The target was a coil containing protein from unclassified Caudoviricetes.

Target sequence: MNKKRVQQRLLQGLESEEKIDILISMTSIRGEAKLRYLKRHYVNGWSREHIKASGMDMSNFDSADKILNTVADKYTRLCELEGLVKKSVK

Starting nanobody (VHH), numbered sequentially along the chain: QVQLVESGGGSVQPGESLRLSCQASGRISDLHAVAWYRQAPGKQRELVARIESDDSTLYGDSAWGRFTISRDNTRNTVYLQMTSLNVEDTAVYYCNGVRPVPLAPFLYDAYWGRGTQVTVSS

Predicted complex (target, then binder):
Amino acid sequence: MNKKRVQQRLLQGLESEEKIDILISMTSIRGEAKLRYLKRHYVNGWSREHIKASGMDMSNFDSADKILNTVADKYTRLCELEGLVKKSVK
Amino acid sequence: QVQLVESGGGSVQPGESLRLSCQASGRISDLHAVAWYRQAPGKQRELVARIESDDSTLYGDSAWGRFTISRDNTRNTVYLQMTSLNVEDTAVYYCNGVRPVPLAPFLYDAYWGRGTQVTVSS
Repeated sequence: MNKKRVQQRLLQGLESEEKIDILISMTSIRGEAKLRYLKRHYVNGWSREHIKASGMDMSNFDSADKILNTVADKYTRLCELEGLVKKSVK
Repeated sequence: QVQLVESGGGSVQPGESLRLSCQASGRISDLHAVAWYRQAPGKQRELVARIESDDSTLYGDSAWGRFTISRDNTRNTVYLQMTSLNVEDTAVYYCNGVRPVPLAPFLYDAYWGRGTQVTVSS
């Protein structure tokens, strides 16, 4: 049984806007609100509750968040293959 | 490899205070940032507070004005002083440390403690 799955590679409030913009550019995520609130969350540290209270559809937010984290995980895995980072530990 | 150990959790009544400690096995000043996250049952983990190597801080929405993060390099420890606690602060609190990856600066090595339980109840 393969136990590997997409790992969370992004941290609320820690990420740079440049990193998030580049990751988004590798996805089909569209829609100004989704892009704005992903950055509020990861760059500015907004809570999910704050984002919901601002009128964002959280089902749409969560779908976009999953796509973004998938790309972030794939980027990390490529860096591991190039020898730039240690392999992920379970 | 950095190990992070939380302590100071416990049960308190609403309005009381607690101080959480996070002690690092390596030099805590070598981490780019140290943060507290918390996770309540049935909820996703959320940022509580972060302190960076230059002493700049970021507070999560639910902690602003009530909690203070600080670092003591001589004790190799980061603290979270929590005041005016309420039942909504009940959660496991995790210490997180990040160190930049030298050859991939958009990536961080992330280290997590096992967490310390904080329970606020009447």

All structures and binding outcomes described here came from computational prediction, and none was measured in an experiment.

## Mutant 1: R50D

Arg50, in the nanobody's CDR2, hydrogen-bonded to the backbone of the target's Gln12 and Gly13 and lay against its Leu14. Replacing it with aspartate was predicted to diminish binding.

Asp50 still touched Leu14 but made neither hydrogen bond. Arginine can donate hydrogen bonds to backbone carbonyls, whereas a short carboxylate cannot, which probably explained the loss. The starting sequence remained the working design.

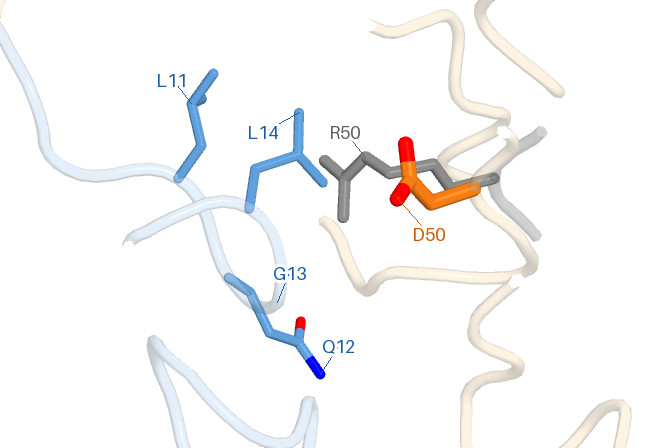
R50D beside target residues Leu11, Gln12, Gly13 and Leu14, with the old side chain in gray, the new one in orange and the target's residues in blue. Dashes in these pictures mark polar contacts in a single prediction; the text counts only contacts that most of the models share.

## Mutant 2: L107N

Leu107 of CDR3 rested on Tyr75, Thr76 and Cys79 in a target helix. The calculation disfavored asparagine in its place.

Asn107 hydrogen-bonded to Thr76 and touched the target's Tyr75 and Val85, but no longer covered Cys79. A polar amide gives up water when it is buried, and the new bond probably did not repay that cost or replace leucine's nonpolar packing. Leucine was retained.

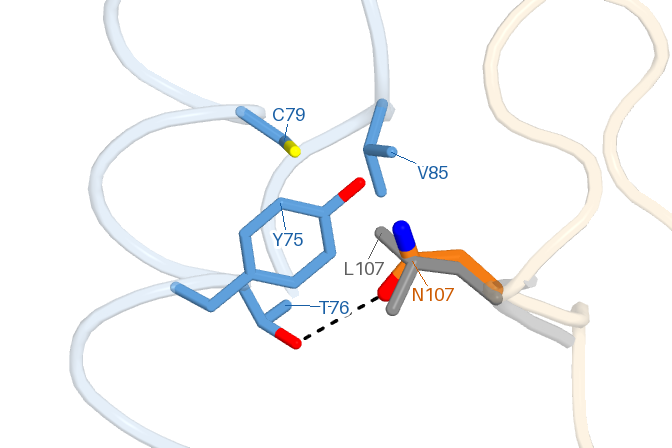
L107N with target residues Tyr75, Thr76, Cys79 and Val85.

## Mutant 3: A104G + Y108W

In CDR3, Ala104 grazed the target's Cys79, Leu84 and Val85, while Tyr108 leaned on its Leu14. Together, the mutations were predicted to diminish binding, and neither was kept.

Gly104 only brushed Leu84. Trp108 stayed on Leu14 and added a hydrogen bond to the target's Glu15. Glycine may have loosened the loop, or the larger ring may have fitted poorly, but the paired test could not separate these effects.

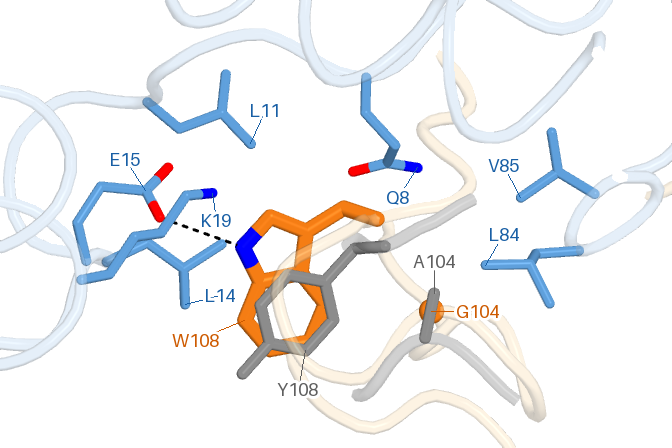
A104G + Y108W with target residues including Leu14, Glu15, Leu84 and Val85.

## Mutant 4: L103P

Leu103 of CDR3 sat against Leu84 in a target loop. With proline here, predicted binding was essentially unchanged.

Pro103 kept the Leu84 contact. The neighboring Ala104 settled onto the target's Cys79 and Leu84, and the backbone of the nanobody's Pro105 hydrogen-bonded to the target's Tyr75. These gains may have offset the smaller side chain. The working design kept its leucine.

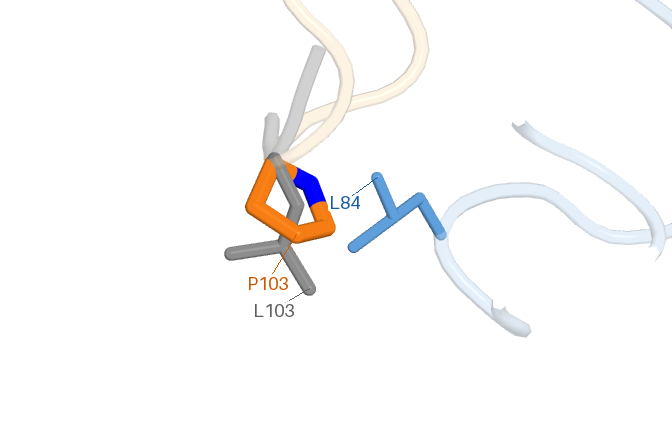
L103P next to the target's Leu84.

## Mutant 5: V98W

Val98, early in CDR3, was one of several nanobody residues touching the target's Leu14. Tryptophan at this position was disfavored by the calculation.

Trp98 also touched Leu14, but its much larger ring found no additional partner. The contacts showed no clear cause, although extra bulk may have been awkward in an already crowded spot. Valine stayed.

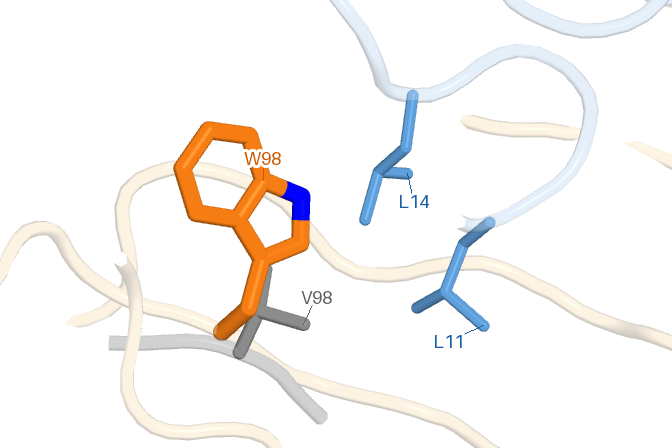
V98W with the target's Leu11 and Leu14.

## Mutant 6: Y108L

This mutant changed only Tyr108, the CDR3 ring lying on the target's Leu14. Leucine was predicted to boost binding, and Y108L entered the working design.

Leu108 made only glancing contact with the target's Leu14 and Glu15. However, the nanobody shifted on the target, and its framework residue Gln44 gained a hydrogen bond to the target's Arg48. Removing the ring may have let the whole interface seat better, so the benefit need not have come from leucine's own contacts.

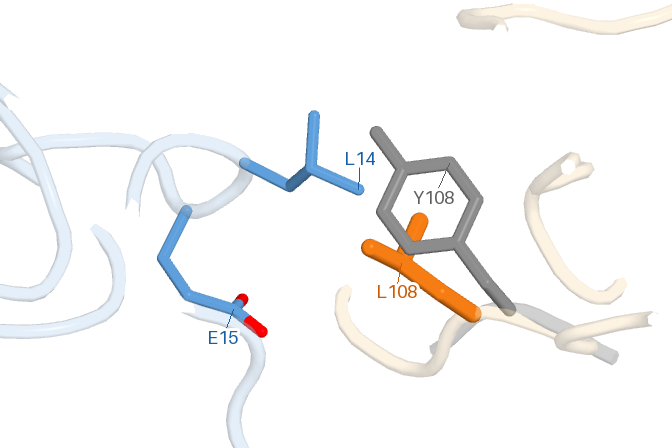
Y108L with the target's Leu14 and Glu15.

## Mutant 7: E52K + V101P

Glu52 in CDR2 had no consistent contact with the target, and Val101 in CDR3 rested on the target's Val85. The calculation favored the double mutant, which became the working design.

Lys52 likewise found no lasting partner, and Pro101 kept the Val85 contact. The gains lay elsewhere: the nanobody's Phe106 reached the target's Leu23 and Tyr75, and Leu108 settled onto the target's Leu14. Proline restricts the backbone and may have held CDR3 in a useful shape, but the charge reversal at position 52 could also have contributed.

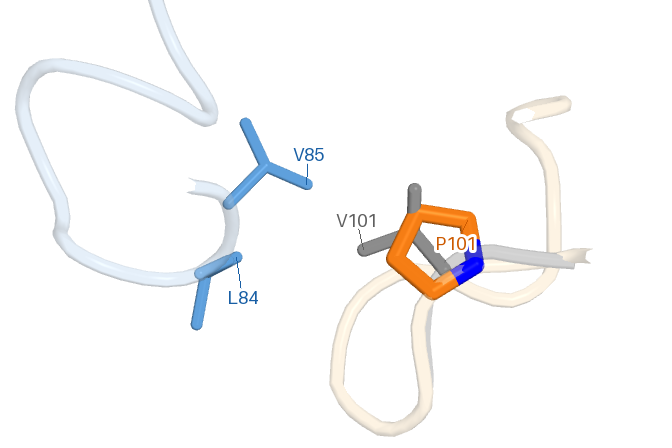
V101P with the target's Leu84 and Val85.

## Mutant 8: P101L + L108R

In the working design, Pro101 met the target's Val85 and Leu108 met its Leu14. Changing both was predicted to diminish binding, so both were left as they were.

Leu101 had no stable contact. Arg108 formed a salt bridge with the target's Glu15 and a hydrogen bond to the backbone of Leu14, but also came near the like charge of the target's Lys19. The nanobody's Gln44 lost its bond to Arg48, and its Phe106 left Leu23. Lost packing and charge repulsion may together have outweighed the salt bridge.

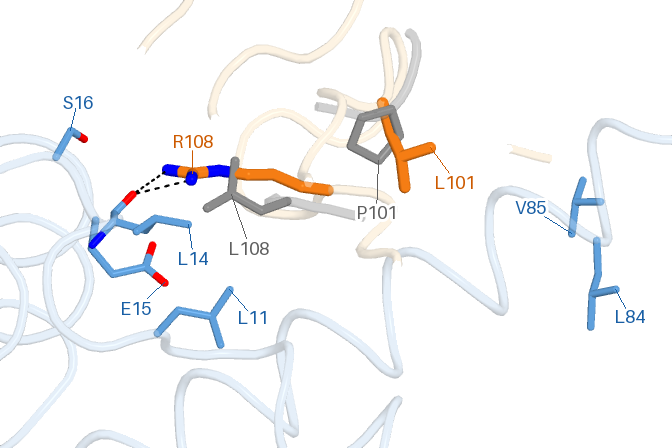
P101L + L108R with target residues including Leu14, Glu15, Leu84 and Val85.

## Mutant 9: F106L + L108I

Phe106 of CDR3 spread across the target's Lys19, Ile22, Leu23 and Tyr75, and its backbone hydrogen-bonded to Lys19. Leu108 lay on the target's Leu14. The calculation disfavored this pair of mutations, and it was dropped.

Leu106 preserved the backbone bond but none of the ring's packing. Ile108 touched the target's Leu11, Leu14 and Glu15, while the nanobody's Val98 lost Leu14. The missing aromatic surface was a plausible cause, though neither mutation was tested alone.

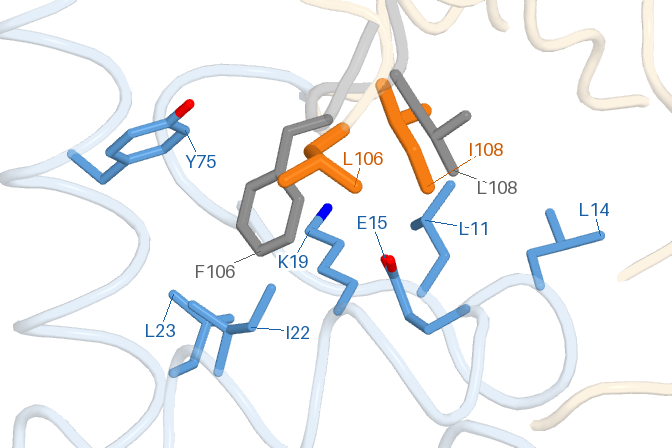
F106L + L108I with target residues including Leu14, Lys19, Ile22, Leu23 and Tyr75.

## Mutant 10: L58T + F106E

Leu58 in CDR2 lay against the target's Gly13 and Asn44, and Phe106 covered the target patch formed by Lys19, Ile22, Leu23 and Tyr75. The combination was predicted to diminish binding severely and was not adopted.

The complex could not be modelled with confidence, so no new contacts could be assigned. Making two separate nonpolar contact points more polar probably removed much of what positioned the nanobody, but the share due to each mutation was unknown.

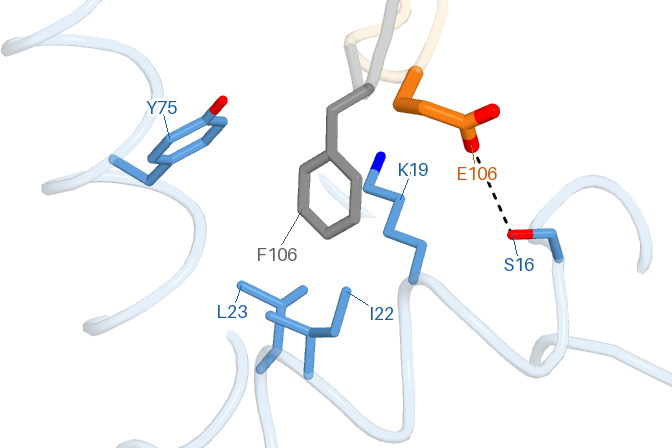
F106E with target residues including Lys19, Ile22, Leu23 and Tyr75.

## Mutant 11: L103I

Leu103, the CDR3 partner of the target's Leu84, was exchanged for its isomer isoleucine. This mutant was disfavored by the calculation.

Ile103 still touched Leu84, but the nanobody's Phe106 lost contact with the target's Leu23. Since proline had been tolerated here in an earlier background, size alone was an unlikely explanation. Isoleucine branches close to the backbone and may have nudged the loop out of position. Leucine remained.

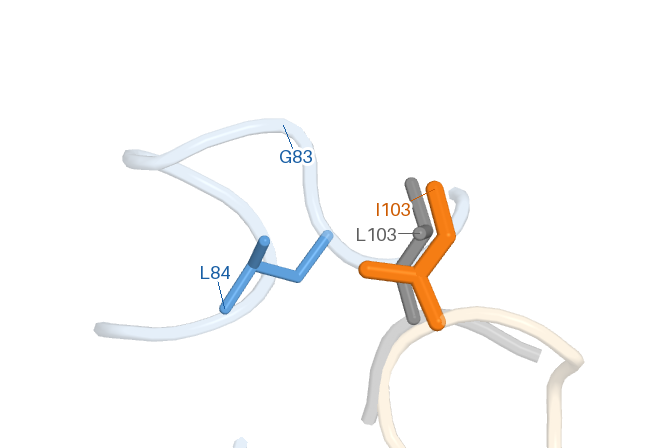
L103I with the target's Gly83 and Leu84.

## Mutant 12: D55G

Asp55 in CDR2 had no regular partner on the target. Glycine left predicted binding about where it had been.

Gly55 made no consistent contact either, suggesting that this side chain contributed little to the interface. The mutation was not carried forward.

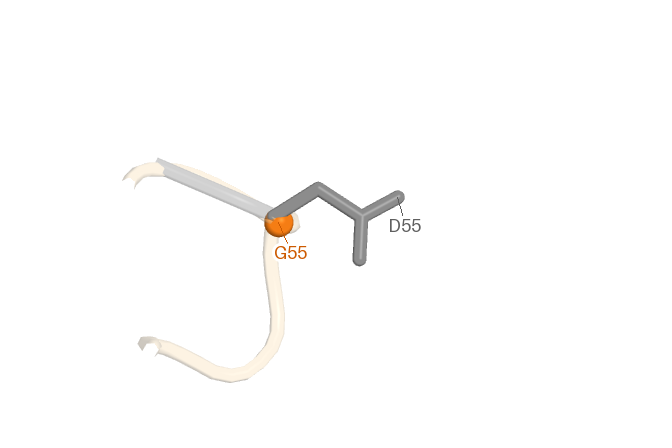
D55G, with no target residue near enough to be drawn.

## Mutant 13: N96D

Asn96, at the base of CDR3, only skimmed the target's Leu11 and Leu14. Aspartate was strongly disfavored by the calculation, and asparagine was retained.

Asp96 had no lasting contact. The nanobody's Leu108 picked up the target's Leu11, but Val98 lost Leu14 and the framework's Trp112 lost Leu11. Because aspartate and asparagine are nearly the same shape, the likely problem was a negative charge beside a nonpolar cluster. Even a lightly touching residue could thus matter to its neighbors.

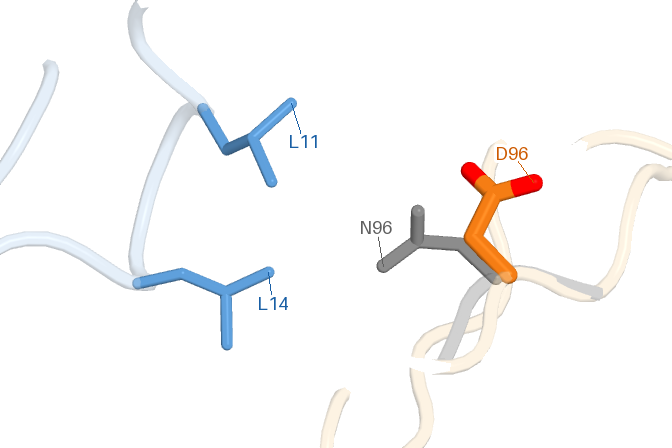
N96D with the target's Leu11 and Leu14.

## Mutant 14: L58E

Leu58, which packed against the target's Gly13 and Asn44, was replaced by glutamate. This single mutation was predicted to diminish binding sharply and was discarded.

No reliable arrangement of the complex emerged. A carboxylate is costly to remove from water, and it was probably a poor substitute for a hydrocarbon side chain lying close to the target's backbone.

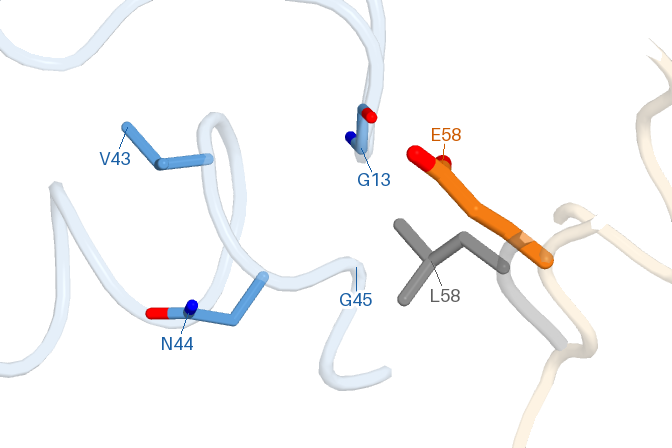
L58E with the target's Gly13, Val43, Asn44 and Gly45.

## Mutant 15: L58S

Leu58, the CDR2 contact for the target's Gly13 and Asn44, was next changed to the small, uncharged serine. The calculation strongly disfavored this mutant, leaving the working design unaltered.

Ser58 held no steady contact. In CDR3, Phe106 lost the target's Leu23 and Leu108 lost its Leu14. Charge was therefore unlikely to be the whole problem at position 58. The serine, glutamate and paired threonine results all fitted a need for leucine's nonpolar bulk.

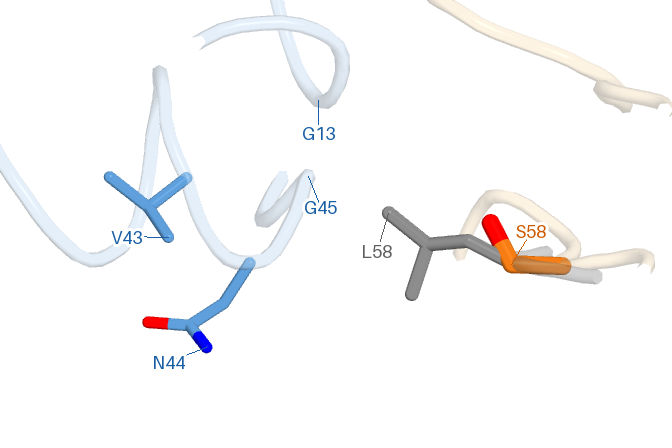
L58S with the target's Gly13, Val43, Asn44 and Gly45.

## Mutant 16: V98M + P101T

In CDR3, Val98 touched the target's Leu14 and Pro101 touched its Val85. The two mutations were predicted to diminish binding greatly, and neither was adopted.

Met98 reached both Leu11 and Leu14 of the target, and Thr101 stayed on Val85. Farther along the loop, Phe106 gained the target's Glu18 but lost Leu23 and Tyr75, and Leu108 lost Leu14. The lost contacts were those that had appeared with E52K + V101P, consistent with proline shaping the loop, although crowding by methionine could also have been responsible.

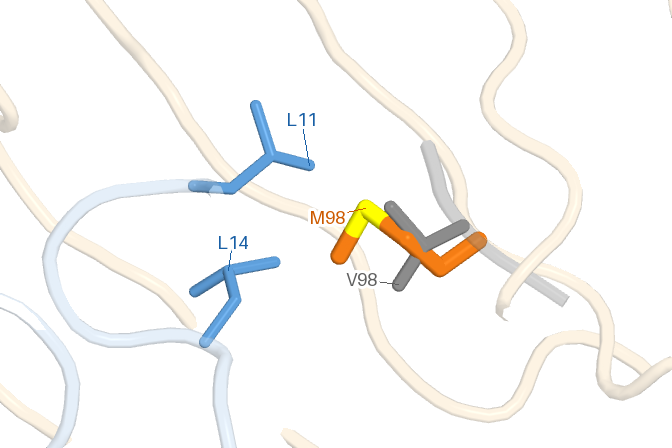
V98M with the target's Leu11 and Leu14.

## The resulting design

The best design carried E52K + V101P + Y108L. It was predicted to bind far better than the starting nanobody, and its interface was modelled with confidence.

Final sequence: QVQLVESGGGSVQPGESLRLSCQASGRISDLHAVAWYRQAPGKQRELVARIKSDDSTLYGDSAWGRFTISRDNTRNTVYLQMTSLNVEDTAVYYCNGVRPPPLAPFLLDAYWGRGTQVTVSS

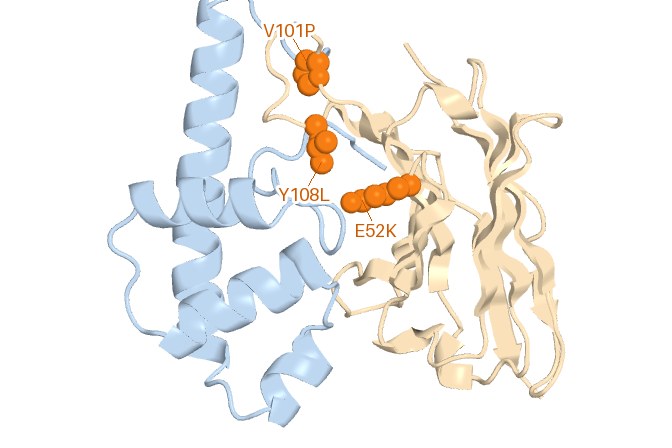
The final complex, with the target in pale blue, the nanobody in pale orange and the side chains that differ from the start as orange spheres.

## What the predictions favored

The target's loop from Leu11 to Leu14 was a central docking site. The predictions favored a hydrogen-bond donor at nanobody position 50, nonpolar bulk at 58, an uncharged residue at 96, compact valine at 98 and leucine at 108. In the framework, Tyr37 and Leu47 bonded to the target's Gln12 and Trp112 covered its Leu11, while Gln44 bonded to the target's Arg48 and Asp61 to its Ser47 and His50. These framework positions were never varied.

CDR3 also covered a largely nonpolar target surface, with Phe106 on Lys19, Ile22, Leu23 and Tyr75, and Leu107 on Tyr75, Thr76 and Cys79. Leucine or proline at 103 suited the target's Leu84, and Pro101 sat on its Val85. The preferences for an aromatic ring at 106 and proline at 101 were less certain, because they rested on double mutants.

The calculation disfavored aspartate at 50 or 96, polar replacements at 58 or 107, larger side chains at 98 and isoleucine at 103. New hydrogen bonds or salt bridges did not rescue mutants that gave up nonpolar packing, so the predictions favored preserving that packing before adding polar contacts.